Q: The target is a transposase zinc-ribbon domain-containing protein from Alistipes: MAYYPKPYAEILKLFPTEEKVFTLIFQAKTTYCGHCGGFSHIQQYRSNYRYVICRDCKKTTSILRETFLAKAHLDLRIWVYIIYATLYARHPTSYRWIMQELKINSYNTIWSAAHKIKAVSQRKDKYDDDVKILRAFKPFLAQV

The starting design is a 66-residue minibinder: GLSPRERLVLGDLQYRARMQRRTLATGRSDPDADGESEPISEEERAEFERWLAQTERAVAYLQARA

Co-folded model of the target and the binder:
Amino acid sequence: MAYYPKPYAEILKLFPTEEKVFTLIFQAKTTYCGHCGGFSHIQQYRSNYRYVICRDCKKTTSILRETFLAKAHLDLRIWVYIIYATLYARHPTSYRWIMQELKINSYNTIWSAAHKIKAVSQRKDKYDDDVKILRAFKPFLAQV
Amino acid sequence: GLSPRERLVLGDLQYRARMQRRTLATGRSDPDADGESEPISEEERAEFERWLAQTERAVAYLQARA
């Protein structure tokens, strides 16, 4: 019987909205205001879930700032699938399979994302936000 | 002195500043799994300079409270 990776639809069941991915990332990072240095009154911004707001200085900052996802132009749930396919699928998932499953025509797009994910997975520093983010996905994506 | 949470935040900020300084010093992005990195653009350099200034202000704020 041929093995197939879990379909992208399984990721969509876990994360029905992109907002849920942003919320997980926000919760995983150590959050502080990059403008005033405060950390006690930082909240995910209700008007735009992609941002945090500092209640002290009222400035907003992207949740993805200074993370491996900062320049992501794709829906973050696509990134979650690539994390699954790269780190947690039972067998190595070919990039062509990932392209077909996600309906993405660019091999370089998948290759680049997978290699960023692999690079982060090799780091272990407890202060590294990328490490914290990647670890936060593990309970959802590791099916054992 | 700093609380345990403030010490964690300070450590995070100091690490972040170190990485920002490294990127500005090398002019290159973080390496991928094969050790490949890309030159940063002038716009990216300006972003890192702004981010480093912000990070250093936050470090100074917490260190003043230590």

What is the site like?

A: It is mostly loops, spanning target Thr30 to Ser40, Arg65 to Lys71, and the partly helical stretch from His115 to Lys132. All structures and effects here are computed predictions, with no binding measured.

Q: Each mutant is compared with the parent sequence, the best design so far. The start has no reliable pose, so binder Tyr61's contacts are unknown. Does Tyr61→Met improve or worsen binding?

A: It improves predicted binding and is kept. Met61, in the second helix, rests against target Gly37, where a flexible side chain may fit more easily than a ring.

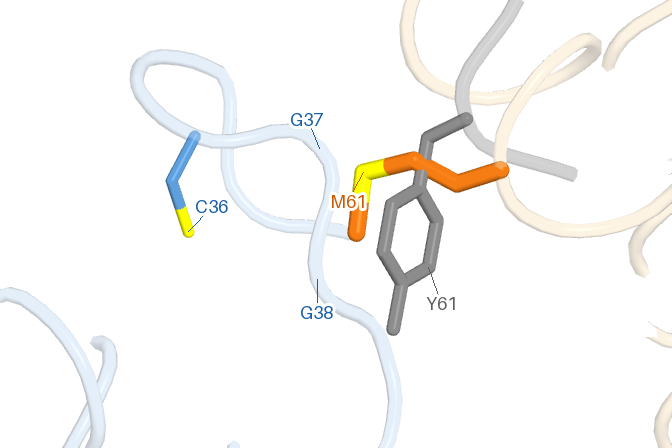
Tyr61→Met near target Cys36, Gly37 and Gly38, with the old side chain gray, the new one orange and target residues blue. In every panel, a dashed line is a polar contact in that particular model; the description keeps to bonds found in a majority of the models.

Q: Binder Glu44 forms a salt bridge with target Lys71. Does Glu44→Ala reduce binding?

A: Yes, it is predicted to. The binder can no longer be placed reliably, suggesting that the charge pair helps anchor this parent.

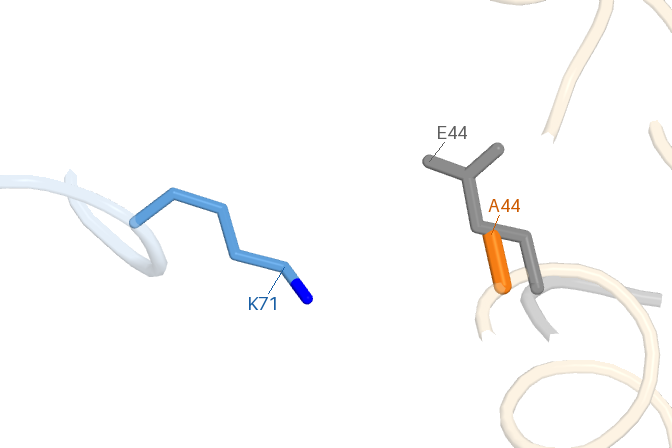
Glu44→Ala beside target Lys71.

Q: In the binder's first helix, Tyr15 lies against target Asp125, Tyr127 and Asp128, hydrogen-bonding to Asp128. Would Tyr15→Asn be preferred?

A: No, the parent sequence is expected to bind far better. The mutant has no dependable pose; asparagine is probably too small to replace the ring.

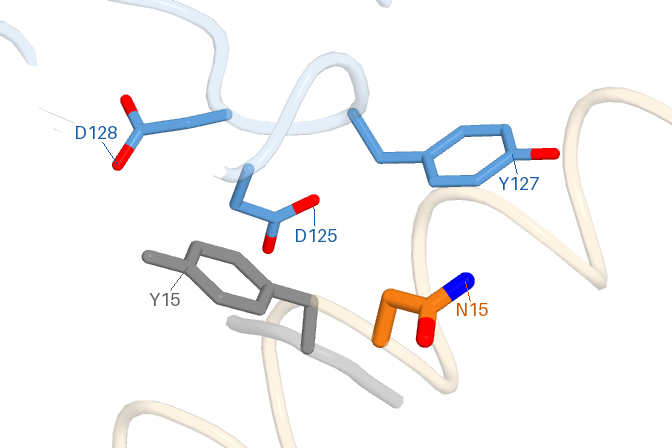
Tyr15→Asn with target Asp125, Tyr127 and Asp128.

Q: Binder Asp12 hydrogen-bonds to target Thr30 and pairs with Lys132, but sits near Asp129. How would binding shift with Asp12→Val?

A: It is predicted to strengthen, and the swap stays. Val12 touches target Thr30 and Tyr127. Relieving repulsion from Asp129 plausibly outweighs the lost polar contacts.

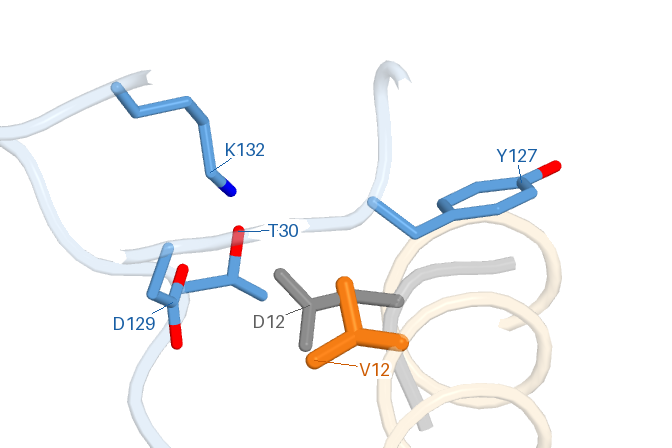
Asp12→Val among target Thr30, Tyr127, Asp129 and Lys132.

Q: With binder Val12 against target Thr30 and Tyr127, is binding increased, decreased or unchanged by Val12→His?

A: About unchanged in the model, so valine remains. His12 still touches target Thr30 and hydrogen-bonds to the Tyr127 backbone. Shedding the negative charge here may matter more than exact shape.

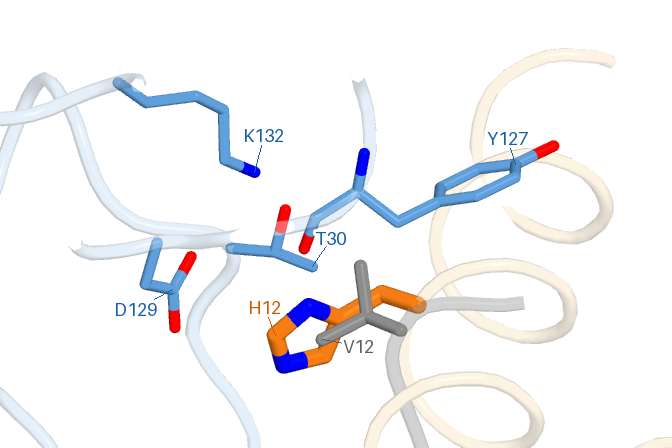
Val12→His among target Thr30, Tyr127, Asp129 and Lys132.

Q: Binder Tyr15 still meets target Asp125, Tyr127 and Asp128. Following Tyr15→Asp, how does the mutant compare?

A: Its predicted binding is far worse, and its placement uncertain. The ring is lost again, and the target's aspartates probably repel the new charge.

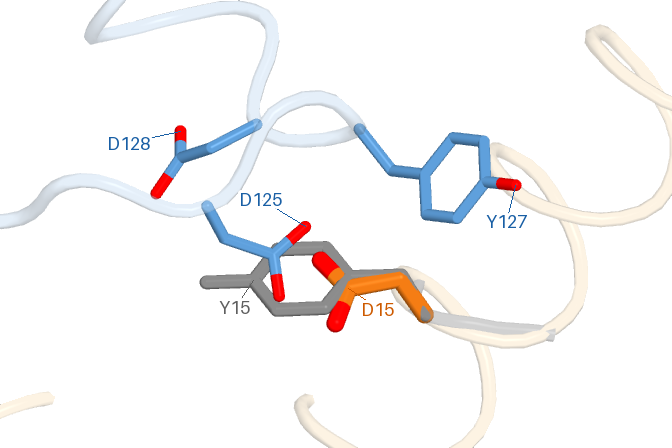
Tyr15→Asp laid onto the earlier design's pose, with target Asp125, Tyr127 and Asp128.

Q: Ala33, in the binder's loop, touches target Lys118. Does Ala33→Gly help or hurt?

A: It hurts predicted binding. Gly33 makes no lasting contact, although binder Asp32 gains a salt bridge to target Arg123. Glycine may leave the loop too flexible.

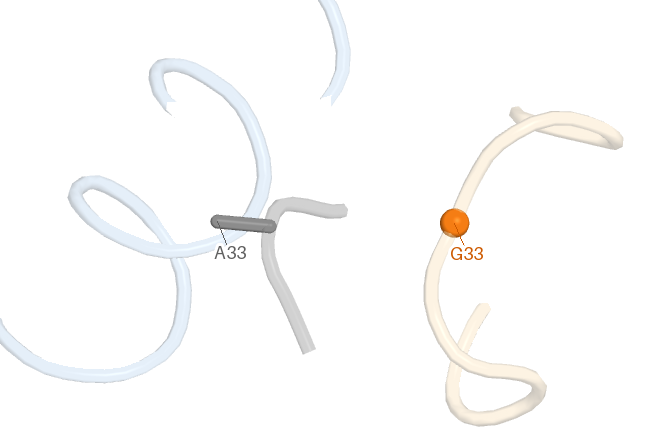
Ala33→Gly, with the old binder laid onto the new pose and no target residue close enough to draw.

Q: The binder's own Arg65 has no stable contact with the target. Does Arg65→His reduce binding?

A: Yes, computed binding falls. His65 makes no stable contact either, but binder Arg16, Asp30 and Ala33 lose interactions with target Tyr32, Arg123 and Lys118, respectively. Nothing local explains those losses.

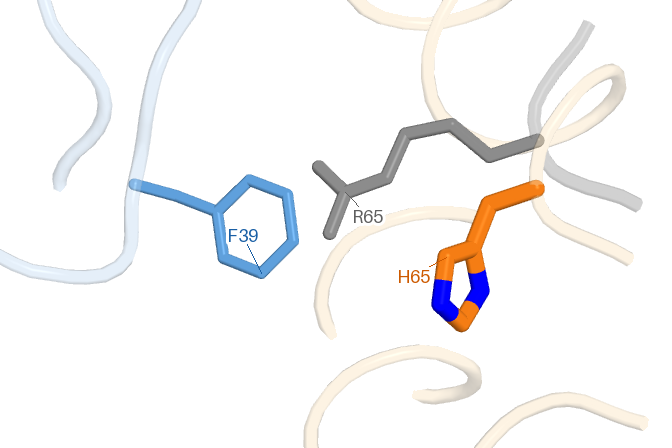
Binder Arg65→His with target Phe39.

Q: Binder Leu8 leans on target Tyr127. Would Leu8→Tyr be preferred over the parent sequence?

A: Yes, it is predicted to bind better and is carried forward. Tyr8 keeps that contact and hydrogen-bonds to target Lys132 and the Lys126 backbone. A ring tipped with a hydroxyl seems to suit this partly aromatic, partly polar patch.

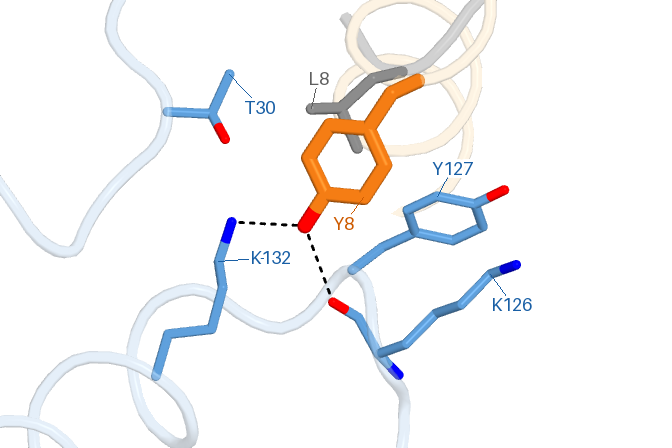
Leu8→Tyr with target Thr30, Lys126, Tyr127 and Lys132.

Q: Binder Tyr8 holds those contacts, while Val12 touches target Thr30 and Tyr127. How would binding shift with Tyr8→Gln/Val12→Leu?

A: It is expected to weaken sharply. Gln8 only grazes target Thr30, Tyr127 and Lys132, while Leu12 meets Thr30, Tyr127 and Asp129. Losing tyrosine's hydrogen bonds could contribute, but neither swap is tested alone.

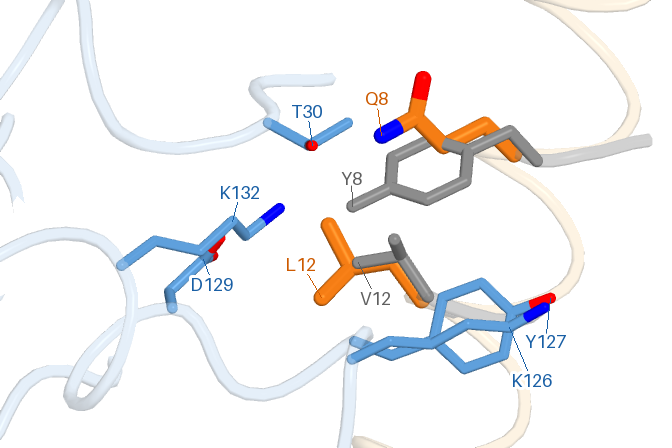
Tyr8→Gln/Val12→Leu with target Thr30, Lys126, Tyr127, Asp129 and Lys132.

Q: How would you classify Tyr8→Lys, replacing the residue that engages target Lys126, Tyr127 and Lys132?

A: Predicted binding is decreased. Lys8 gives up the packing and hydrogen bonds and sits near target Lys132, which probably repels it.

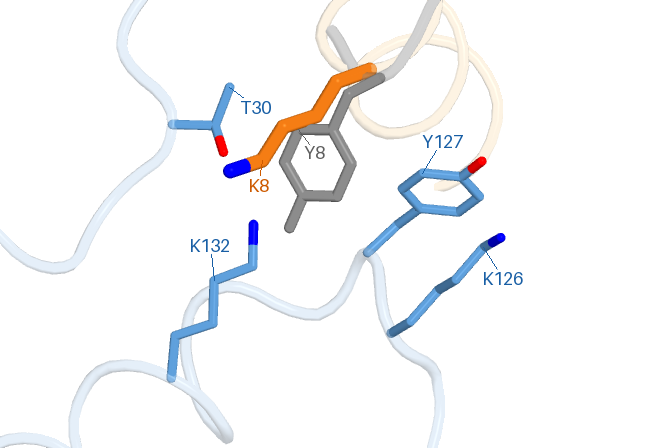
Tyr8→Lys with target Thr30, Lys126, Tyr127 and Lys132.

Q: Asp30, in the binder's loop, forms a salt bridge with target Arg123. How does Asp30→Arg compare?

A: It binds better in the model and becomes the parent sequence. Arg30 lies along target Arg123 despite their like charges and pairs with Asp128, perhaps thanks to its longer reach. Binder Glu44 also replaces Glu47 as the partner of target Lys71.

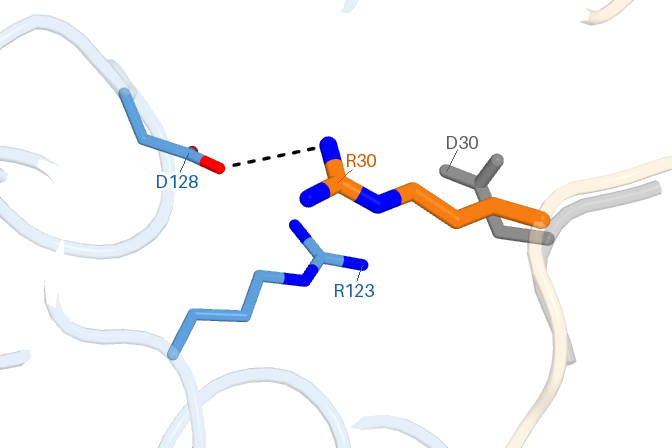
Asp30→Arg with target Arg123 and Asp128.

Q: Binder Gln54 touches target Gly34 and hydrogen-bonds to target Arg65. Does Gln54→Glu improve or worsen binding?

A: Neither; the prediction looks neutral, so glutamine stays. Glu54 keeps both partners, trading the hydrogen bond for a salt bridge. The cost of shedding water from the charge may cancel any gain.

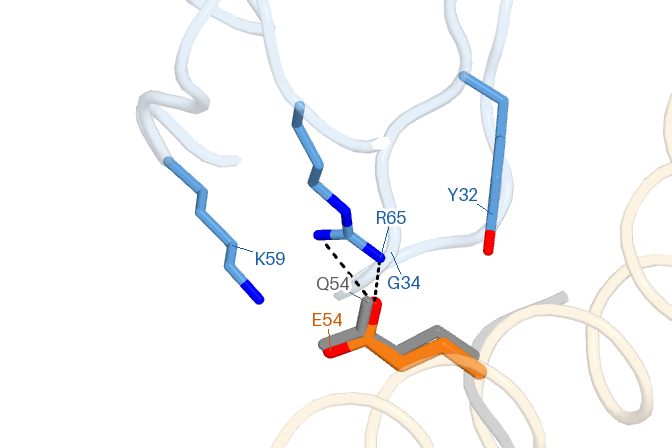
Gln54→Glu with target Tyr32, Gly34, Lys59 and Arg65.

Q: Binder Leu62, late in the second helix, rests on target Phe39. Does Leu62→Ala reduce binding?

A: Yes, according to the prediction. Ala62 has no persistent contact, probably because it is too short to cover the ring well.

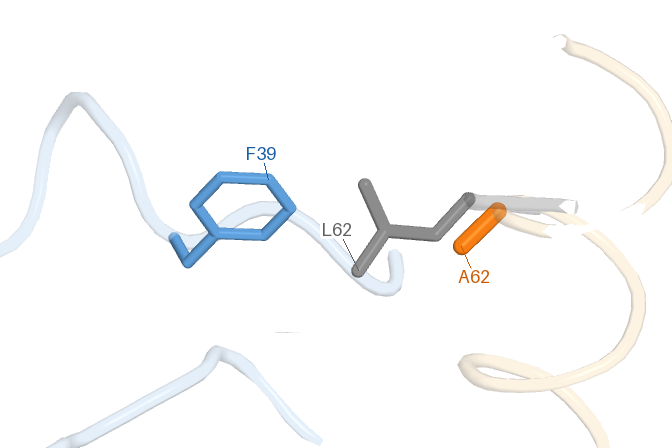
Leu62→Ala beside target Phe39.

Q: Binder Val9 meets target Phe39 from the first helix. Would Val9→Lys be preferred?

A: No, the parent sequence has better predicted binding. Lys9 still touches target Phe39, though binder Glu6 no longer does. A charge may be unwelcome on this hydrophobic patch.

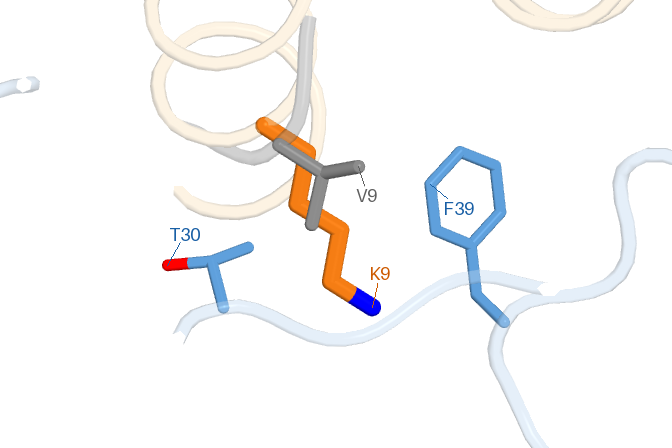
Val9→Lys with target Thr30 and Phe39.

Q: Binder Arg16 hydrogen-bonds to the target's Thr30 backbone, touches Tyr32 and pairs with Asp129. Binder Thr55 hydrogen-bonds to that same Tyr32. How would binding shift with Arg16→Lys/Thr55→Ile?

A: It is expected to strengthen, and both swaps are kept. Lys16 stays on target Tyr32 and forms salt bridges with Glu66 and Asp129, while Ile55 nestles against Tyr32 and Glu66. Better charge pairing, added hydrophobic cover or both could be responsible.

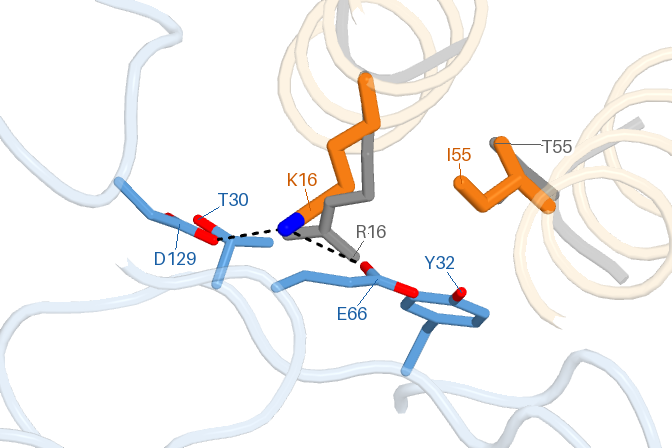
Arg16→Lys/Thr55→Ile with target Thr30, Tyr32, Glu66 and Asp129.

Q: Binder Leu13 touches target Tyr32, and binder Leu62 touches target Phe39. Is binding increased, decreased or unchanged by Leu13→Phe/Leu62→Ala?

A: Decreased, as modelled. Phe13 reaches target Thr30, Tyr32 and Phe39. Ala62 also touches Phe39, but binder Arg5 and Glu6 lose their hold on it. Leu62→Ala alone is unfavorable in an earlier parent, so Phe13's own effect is unclear.

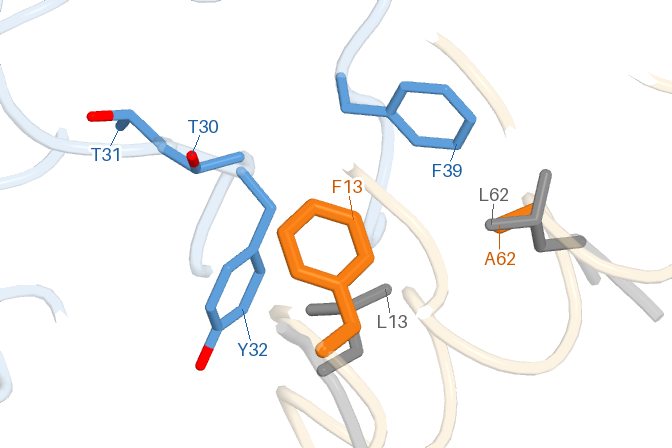
Leu13→Phe/Leu62→Ala with target Thr30, Thr31, Tyr32 and Phe39.

Q: Binder Val9 now touches both target Thr30 and Phe39. How does Val9→Lys compare with this parent sequence?

A: It is predicted to bind far worse. Lys9 retains both neighbors, but binder Arg5 loses target Phe39 and binder Ile55 loses target Glu66. The long, charged side chain again seems to disturb the surrounding fit.

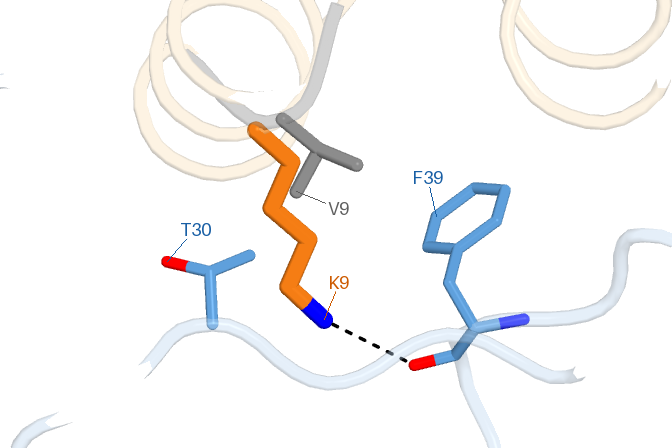
Val9→Lys beside target Thr30 and Phe39.

Q: Which design is best overall?

A: The one carrying Leu8→Tyr/Asp12→Val/Arg16→Lys/Asp30→Arg/Thr55→Ile/Tyr61→Met, which has a confidently modelled interface and far better predicted binding than the start: GLSPRERYVLGVLQYKARMQRRTLATGRSRPDADGESEPISEEERAEFERWLAQIERAVAMLQARA

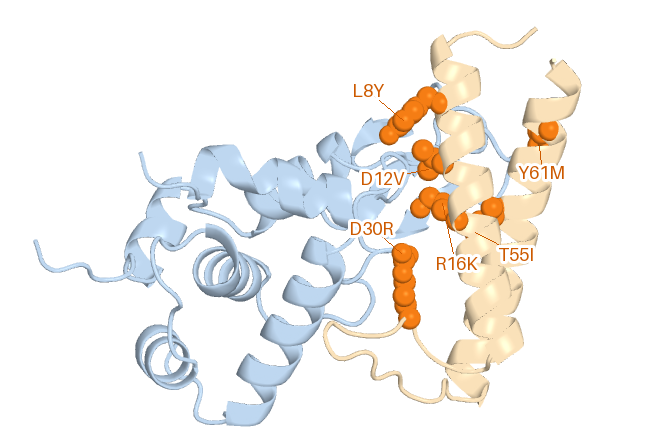
The final complex, with the target pale blue, the binder pale orange and side chains that differ from the start as orange spheres.

Q: What does this target want from a binder?

A: The predictions favor tyrosines at binder positions 8 and 15, which contact target Tyr127 and hydrogen-bond nearby. They also favor nonpolar cover: binder Val9 and Leu62 on target Phe39, binder Leu13 and Ile55 on target Tyr32, and binder Met61 by target Cys36. Position 12 does well with valine or histidine, and position 54 with glutamine or glutamate.

Among charges, the favored design pairs binder Arg30 with target Asp128, a binder glutamate with target Lys71, and binder Lys16 with target Glu66 and Asp129, though Lys16 is only assessed together with Ile55.

The predictions argue against aspartate at binder positions 12 or 15, lysine at 8 or 9, glycine at 33, histidine at 65, and shortening Tyr15, Glu44 or Leu62.